# Shaping a minibinder against an FeS cluster biogenesis protein

The starting design is an 89-residue helical minibinder against an FeS cluster biogenesis domain-containing protein from Paenibacillaceae. All structures and binding effects here are computed, not measured, and may be mistaken.

Target: MRITFKTAAVEALKPYLEDGKGILKLVYDTEGCGCVVNGVSALHIVGQASPGDVIGEGDPFPFLYEERYEVFFEPELKLDYNPARQAFILASDSQIYSHDLRFFPQGTATF

Starting binder: SEEMRKIRFVARVLKMLKKELRRNGEEKPKRPEEDKVRLIRILKEYILKLRRKGYSEKEAAKEVLKFLRKVRREWRPGKLEENKKEVLQ

Modelled complex:
Amino acid sequence: MRITFKTAAVEALKPYLEDGKGILKLVYDTEGCGCVVNGVSALHIVGQASPGDVIGEGDPFPFLYEERYEVFFEPELKLDYNPARQAFILASDSQIYSHDLRFFPQGTATF
Amino acid sequence: SEEMRKIRFVARVLKMLKKELRRNGEEKPKRPEEDKVRLIRILKEYILKLRRKGYSEKEAAKEVLKFLRKVRREWRPGKLEENKKEVLQ
Repeated sequence: MRITFKTAAVEALKPYLEDGKGILKLVYDTEGCGCVVNGVSALHIVGQASPGDVIGEGDPFPFLYEERYEVFFEPELKLDYNPARQAFILASDSQIYSHDLRFFPQGTATF
Repeated sequence: SEEMRKIRFVARVLKMLKKELRRNGEEKPKRPEEDKVRLIRILKEYILKLRRKGYSEKEAAKEVLKFLRKVRREWRPGKLEENKKEVLQ
């Protein structure tokens, strides 16, 4: 899987990824859904890979994703960021996967 | 390449399927994690079979939606293997 990051997305993610602060992960969340086809995508910053994670071809950022869910994504995707909405956009050349891709910059809940 | 075209075809069919399932509001049966992985494999194989038969992405999505609705409606231990055989024989 390849993701090309548009300039706005690079600028939004850079503070979390530079200097080894964390690793970007594309998560496919199937919790609470009755069918795996209905999973919800999100971006996480994680400290390390988990079992079943593989490294995607990110330009400019490498990213993790779960190999078992790769089938739900086209092989070439683009990640954009709308600063006015503060929302990431995941799409291929032909369709939009999410207009408001959730971003969890803290790998663990903070309180 | 032919491998990339297969990967793209499967992903696009599954995206169409997700859109249709969201529209219809489906029951939420409890499923163990192992059944999720098995269902993913069955869906991939069935989609690739339909592609080999000359189905378009849209036509394949319709067939796979019928299959998935049957699987969800008839769910019980062991039934998934019977449903698999019906479409992958």

The binder's first helix supplies most of the interface, running from target Pro75 and Glu74, past Phe72 and Val71, to the loop carrying Val37 and Asn38. Helix 2 meets target Val36 and the helical stretch around Tyr69, while helix 3 reaches target Cys35. Each round alters the current lead, the best design so far.

## Round 1: L21N/R72T

Binder Leu21 rests against target Val37 and Asn38, and binder Arg72 grazes target Cys35. The predicted effect of L21N/R72T is to weaken binding. No reliable placement emerges, possibly because polar asparagine is a poor partner for the valine.

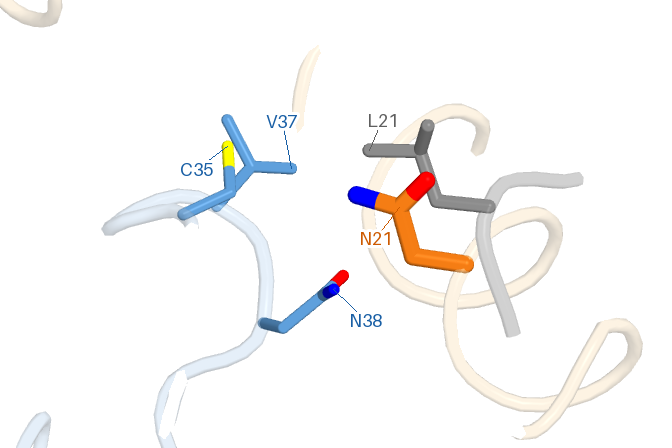
L21N overlaid on the earlier pose, with the old side chain gray, the new orange, and target Cys35, Val37 and Asn38 blue. Throughout, dashed lines are the polar contacts of just the one model drawn; the text goes by what most predictions agree on, which may be fewer bonds.

## Round 2: K18R/K36L

Binder Lys18 lies along target Val37 and Asn38 and hydrogen-bonds to the Gly39 backbone. Binder Lys36 bonds to target Thr30 and touches Val36. Compared with the current lead, K18R/K36L produces far looser predicted binding. The new contacts are uncertain, but arginine's broad tip may not fit where lysine meets the backbone.

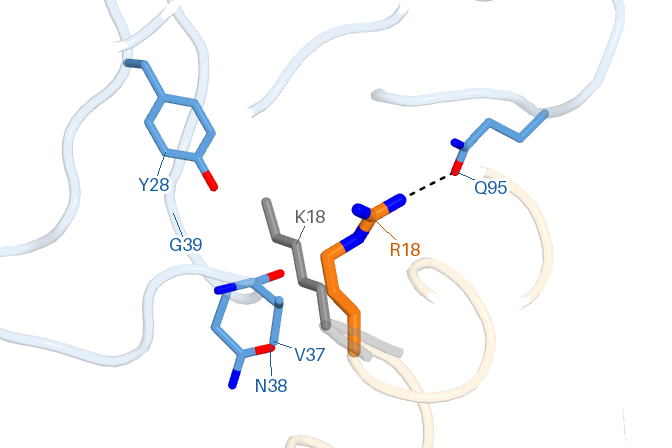
K18R beside target Val37, Asn38 and Gly39.

## Round 3: M4Y/L14W/K18N

In binder helix 1, Met4 meets target Pro75, Leu14 covers target Val71 and Phe72, and Lys18 holds target Gly39. M4Y/L14W/K18N seems to diminish modelled affinity sharply, leaving no dependable pose. Tryptophan may crowd the hydrophobic patch, and asparagine is probably too short to replace lysine.

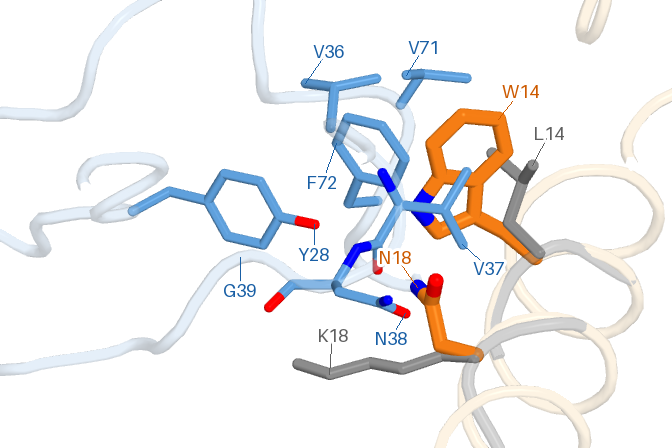
L14W/K18N overlaid near target Gly39, Val71 and Phe72.

## Round 4: P29R/W75Y

Both positions are in binder loops: Pro29 brushes target Gly34, and Trp75 has no lasting target contact. If P29R/W75Y were made, binding is predicted to improve, so this becomes the current lead. Arg29 still only brushes the glycine and Tyr75 has no steady partner, so the contacts do not explain the gain.

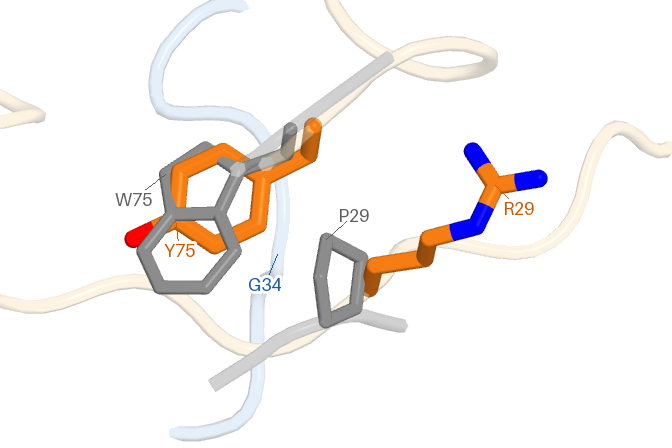
P29R/W75Y with target Gly34.

## Round 5: R8H/I40V/K44E

Binder Arg8 touches target Pro75. On binder helix 2, Ile40 nestles among target Val36, Tyr69 and Phe72, and Lys44 leans on target Val71. What R8H/I40V/K44E does to predicted binding is weaken it greatly. The pose is unresolved, though the smaller valine may underfill a hydrophobic cluster.

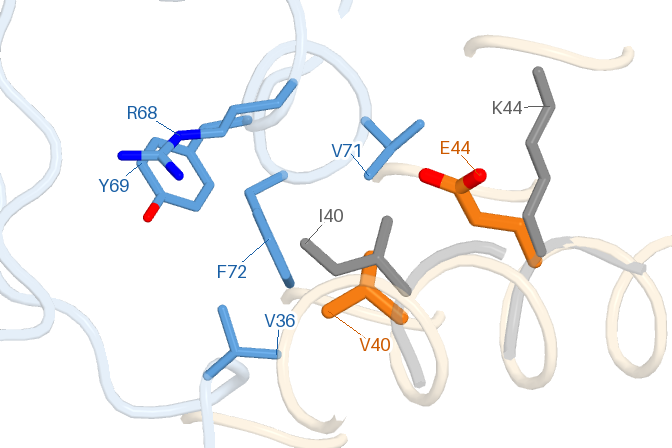
I40V/K44E overlaid near target Val36, Tyr69, Val71 and Phe72.

## Round 6: K28L/K36I

Binder loop residue Lys28 skims target Gly34, while binder Lys36 sits against target Val36. Relative to the current lead, K28L/K36I gives looser computed binding. Leu28 reaches target Cys35 and Ile36 keeps the valine contact, but the binder shifts, and helix 1 loses contacts with target Pro75 and Phe73. The added packing may come at that helix's expense.

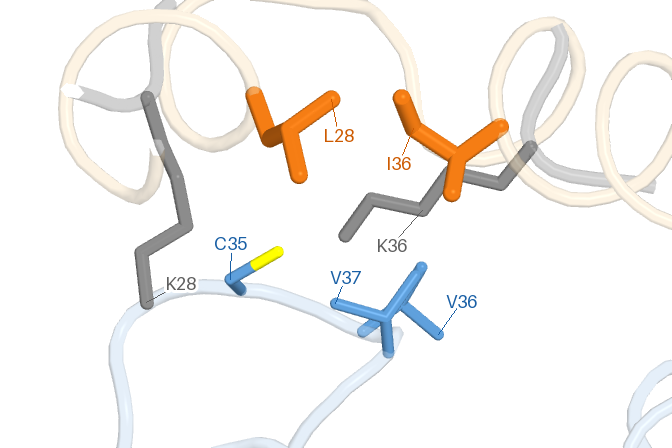
K28L/K36I near target Cys35 and Val36, with the old binder overlaid.

## Round 7: R12N/L68Y

Binder Arg12 forms a salt bridge with target Glu74, and Leu68, on binder helix 3, contacts target Cys35 and Val37. R12N/L68Y appears to diminish predicted affinity. In a shifted pose, Asn12 only grazes target Ser94, Tyr68 moves to target Val36, and contacts with target Pro75 and Phe73 are lost. Short, neutral asparagine cannot keep the salt bridge, a likely part of the cost.

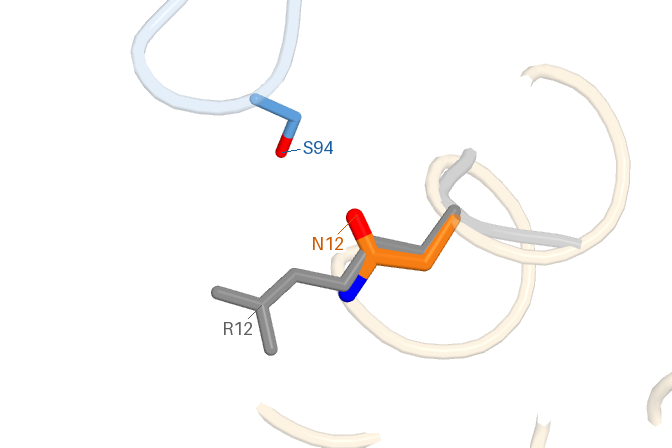
R12N near target Ser94, with the old binder overlaid.

## Round 8: I7F/L14Y

Binder Ile7 abuts target Pro75, and binder Leu14 covers target Val71 and Phe72. With I7F/L14Y, binding would be expected to suffer badly. No convincing complex results. As in round 3, an aromatic ring at position 14 may be too bulky, though neither round isolates it.

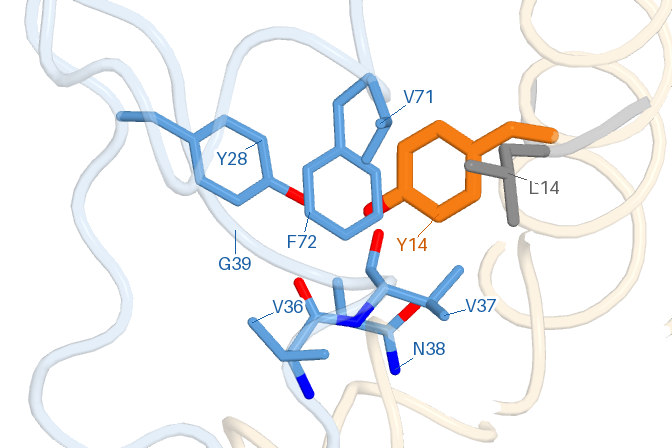
L14Y overlaid near target Val71 and Phe72.

## Round 9: K18Y/K28Y

Binder Lys18 bonds to the target's Gly39 backbone, whereas binder Lys28 only skirts target Gly34. The computed effect of K18Y/K28Y is much weaker binding. Placement is uncertain, but a rigid ring probably cannot mimic lysine's flexible reach to the backbone.

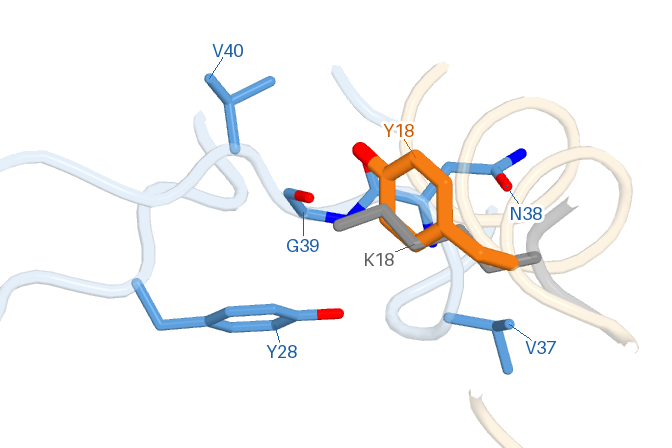
K18Y overlaid near target Val37, Asn38 and Gly39.

## Round 10: L17V/R72H

In the current lead, Leu17 lightly touches target Val37, and Arg72, on helix 3, grazes target Cys35 and Asn38. Against that lead, L17V/R72H produces far tighter predicted binding and is carried forward. Val17 remains a light contact, His72 settles against target Cys35, and binder Glu27 gains target Gly34. A compact ring may suit the cysteine better than arginine does, although either change could be responsible.

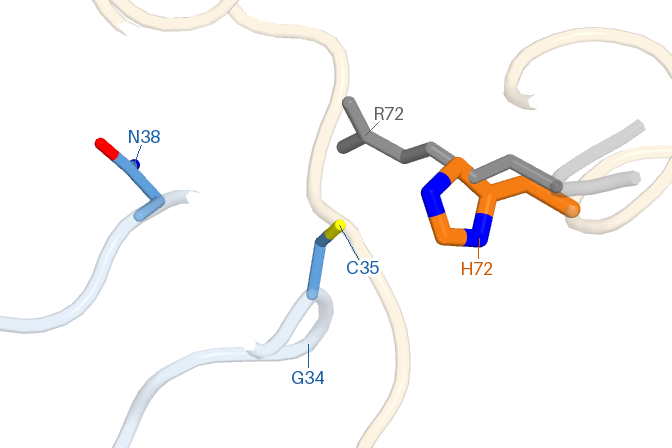
R72H beside target Gly34, Cys35 and Asn38.

## Round 11: K18Y/R22L

Binder Lys18 still holds target Val37 through Gly39, and a helical turn away, Arg22 just reaches target Asn38. K18Y/R22L seems to cut modelled affinity steeply, with no trustworthy pose. Tyrosine at position 18 has now fared poorly with different partners, which points toward loss of the lysine as the cause.

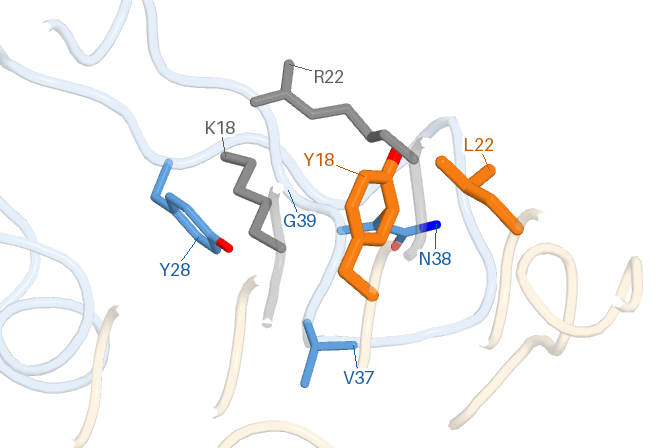
K18Y/R22L beside target Val37, Asn38 and Gly39.

## Round 12: K15M/L21I/K36E

On the binder, Lys15 lies over target Gln95 and Tyr97, Leu21 meets target Val37, and Lys36 bonds to target Thr30 beside Val36. If K15M/L21I/K36E were made, binding would be expected to improve, and all three join the current lead.

Met15 keeps lysine's partners, Ile21 touches target Val37 and Asn38, and binder Arg22 gains hydrogen bonds to target Asn38 and Gly39. Glu36 retains target Val36 but gives up Thr30, so that bonding looks dispensable. Methionine may help by covering the target strand without burying a charge.

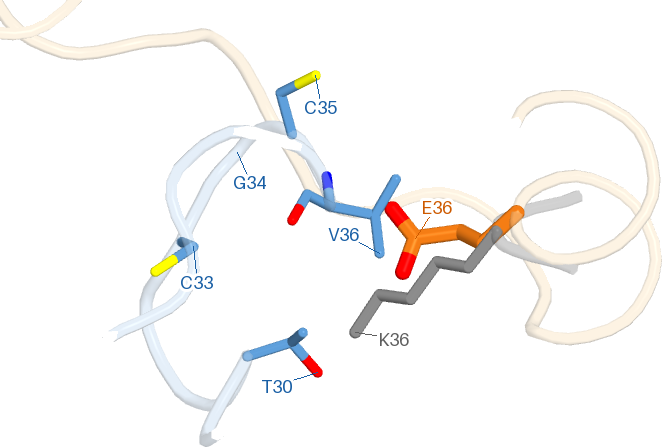
K36E beside target Thr30 and Val36.

## Round 13: I7V/A11Y

Binder Ile7 contacts target Pro75, and binder Ala11 tucks against target Phe73 and Glu74. What I7V/A11Y does to computed binding is weaken it severely. Val7 keeps the proline contact, and Tyr11 adds hydrogen bonds to target Gln95 and Tyr97. However, binder Arg12 loses target Glu74 and Ser94, while binder Arg8 takes up the salt bridge. The ring probably displaces interactions worth more than those it adds.

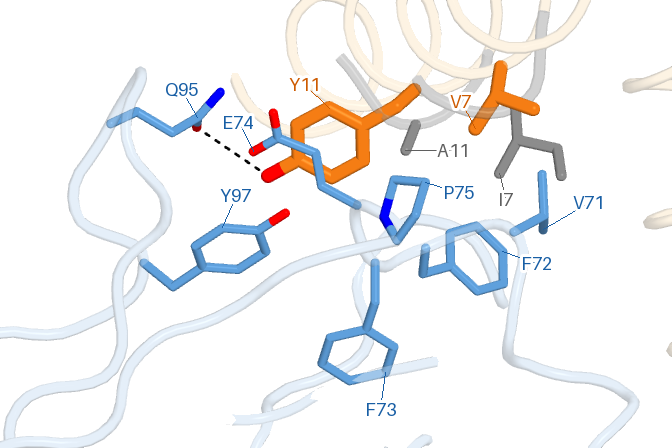
I7V/A11Y among target Glu74, Pro75, Gln95 and Tyr97.

## Round 14: I21R/K44T

Binder Ile21 sits on target Val37 and Asn38, and binder Lys44 on target Val71. Compared with the current lead, I21R/K44T yields much looser predicted binding. The binder cannot be placed reliably. Together with round 1, this suggests that position 21 needs a hydrophobic side chain, though shortening Lys44 may also matter.

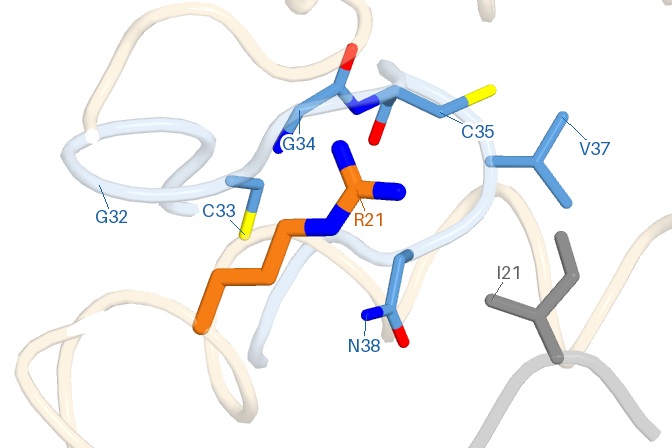
I21R overlaid near target Cys35, Val37 and Asn38.

## Round 15: R12Q/K30R

Binder Arg12 pairs with target Glu74 and hydrogen-bonds to Ser94, while binder loop residue Lys30 pairs with target Glu31. R12Q/K30R seems to diminish predicted affinity greatly, and the contacts are unresolved. Since K30R preserves its charge, neutralizing position 12 is the likelier cause, echoing round 7.

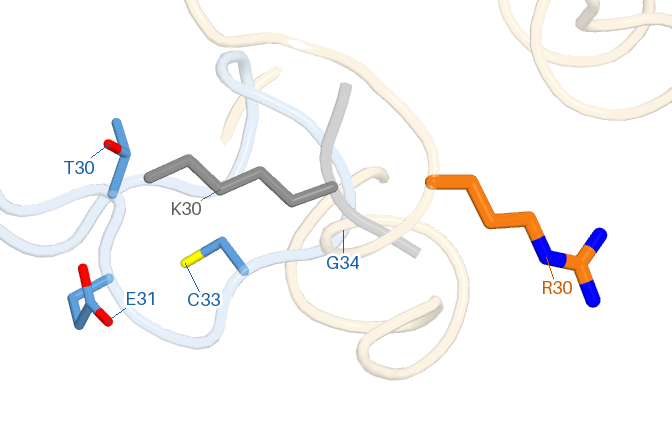
K30R overlaid near target Thr30 and Glu31.

## Round 16: M15F/K18L/R22Y

Binder Met15 covers target Gln95 and Tyr97, while binder Lys18 and Arg22 hydrogen-bond to the target's Asn38–Gly39 segment. Were M15F/K18L/R22Y made, modelled binding would be heavily compromised. No clear pose is found. Leucine's side chain cannot donate a hydrogen bond, and tyrosine may be a poor substitute for arginine against this loop.

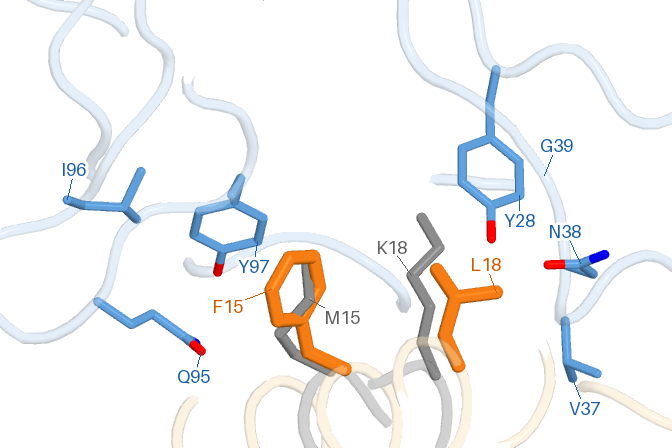
M15F/K18L beside target Asn38, Gly39, Gln95 and Tyr97.

## Round 17: I40L/L43W

On binder helix 2, Ile40 meets target Val36, Tyr69 and Phe72, and Leu43 scarcely reaches target Val37. The predicted effect of I40L/L43W is far weaker binding. Leu40 keeps the same partners and Trp43 spreads over target Cys35 through Val37, but binder Val17 and Ile21 lose target Val37, and binder Val10 loses target Val71. Tryptophan may wedge helix 1 away.

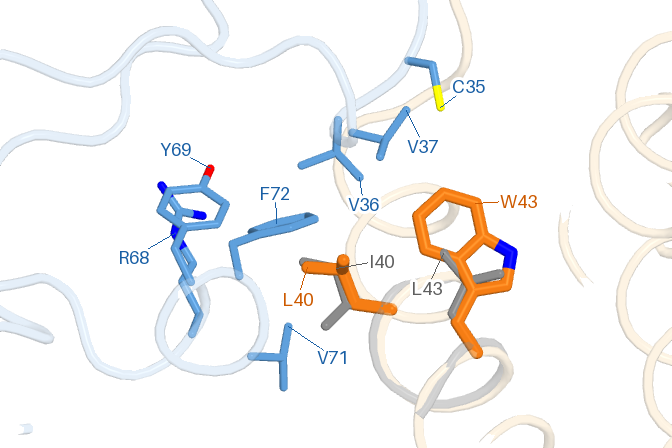
I40L/L43W among target Val36, Val37, Tyr69 and Phe72.

## Round 18: R8A/R31L

Binder Arg8 rests on target Pro75, and binder loop residue Arg31 bonds to the target's Gly34 backbone. Against the current lead, R8A/R31L produces tighter computed binding and is kept. Ala8 still meets the proline, while Leu31 only brushes the glycine. Binder Met4 gains target Glu76 and binder Leu68 gains target Val37, although binder Lys30 loses its salt bridge. Trimming long side chains may let the helices settle better.

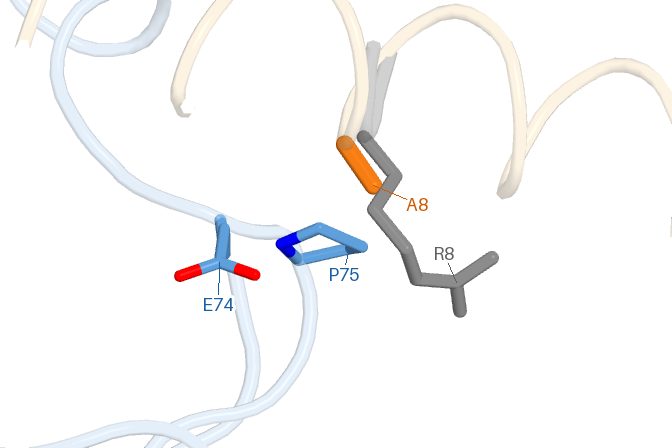
R8A beside target Glu74 and Pro75.

## What this target wants

The best design is that of round 18, predicted to bind far better than the start, with a confidently modelled interface. It carries R8A/K15M/L17V/L21I/P29R/R31L/K36E/R72H/W75Y.

Final binder: SEEMRKIAFVARVLMMVKKEIRRNGEEKRKLPEEDEVRLIRILKEYILKLRRKGYSEKEAAKEVLKFLRKVHREYRPGKLEENKKEVLQ

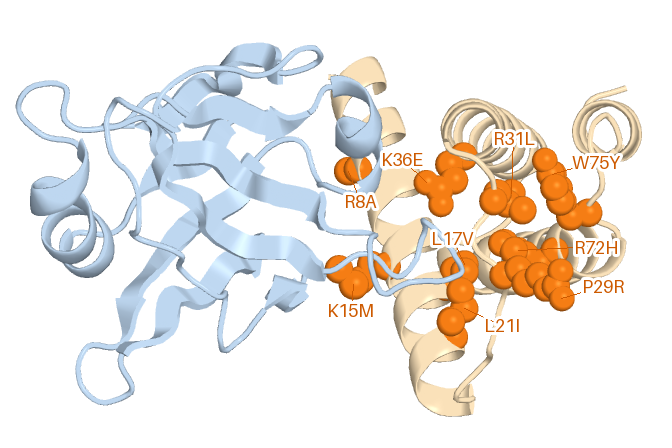
The final complex, with the target pale blue, the binder pale orange and side chains that differ from the start as orange spheres.

Because changes always come in groups, preferences at single positions are inferences. On binder helix 1, the predictions favor long, positive side chains in specific places: Arg12 for target Glu74, and Lys18 and Arg22 for the target's Asn38–Gly39 loop.

Around these, they favor modestly sized nonpolar binder residues: Ala11 against target Phe73, Leu14 over target Val71 and Phe72, Met15 along target Tyr97, Val17 and Ile21 at target Val37, and Ile40 among target Val36, Tyr69 and Phe72. Binder Met4, Ile7 and Ala8 cover target Pro75, while binder Leu68 and His72 flank target Cys35.

The predictions argue against replacing binder Arg12 or Lys18, making position 21 polar, or putting large rings at positions 11, 14 and 43. New contacts appear not to pay when they disturb those helix 1 already makes.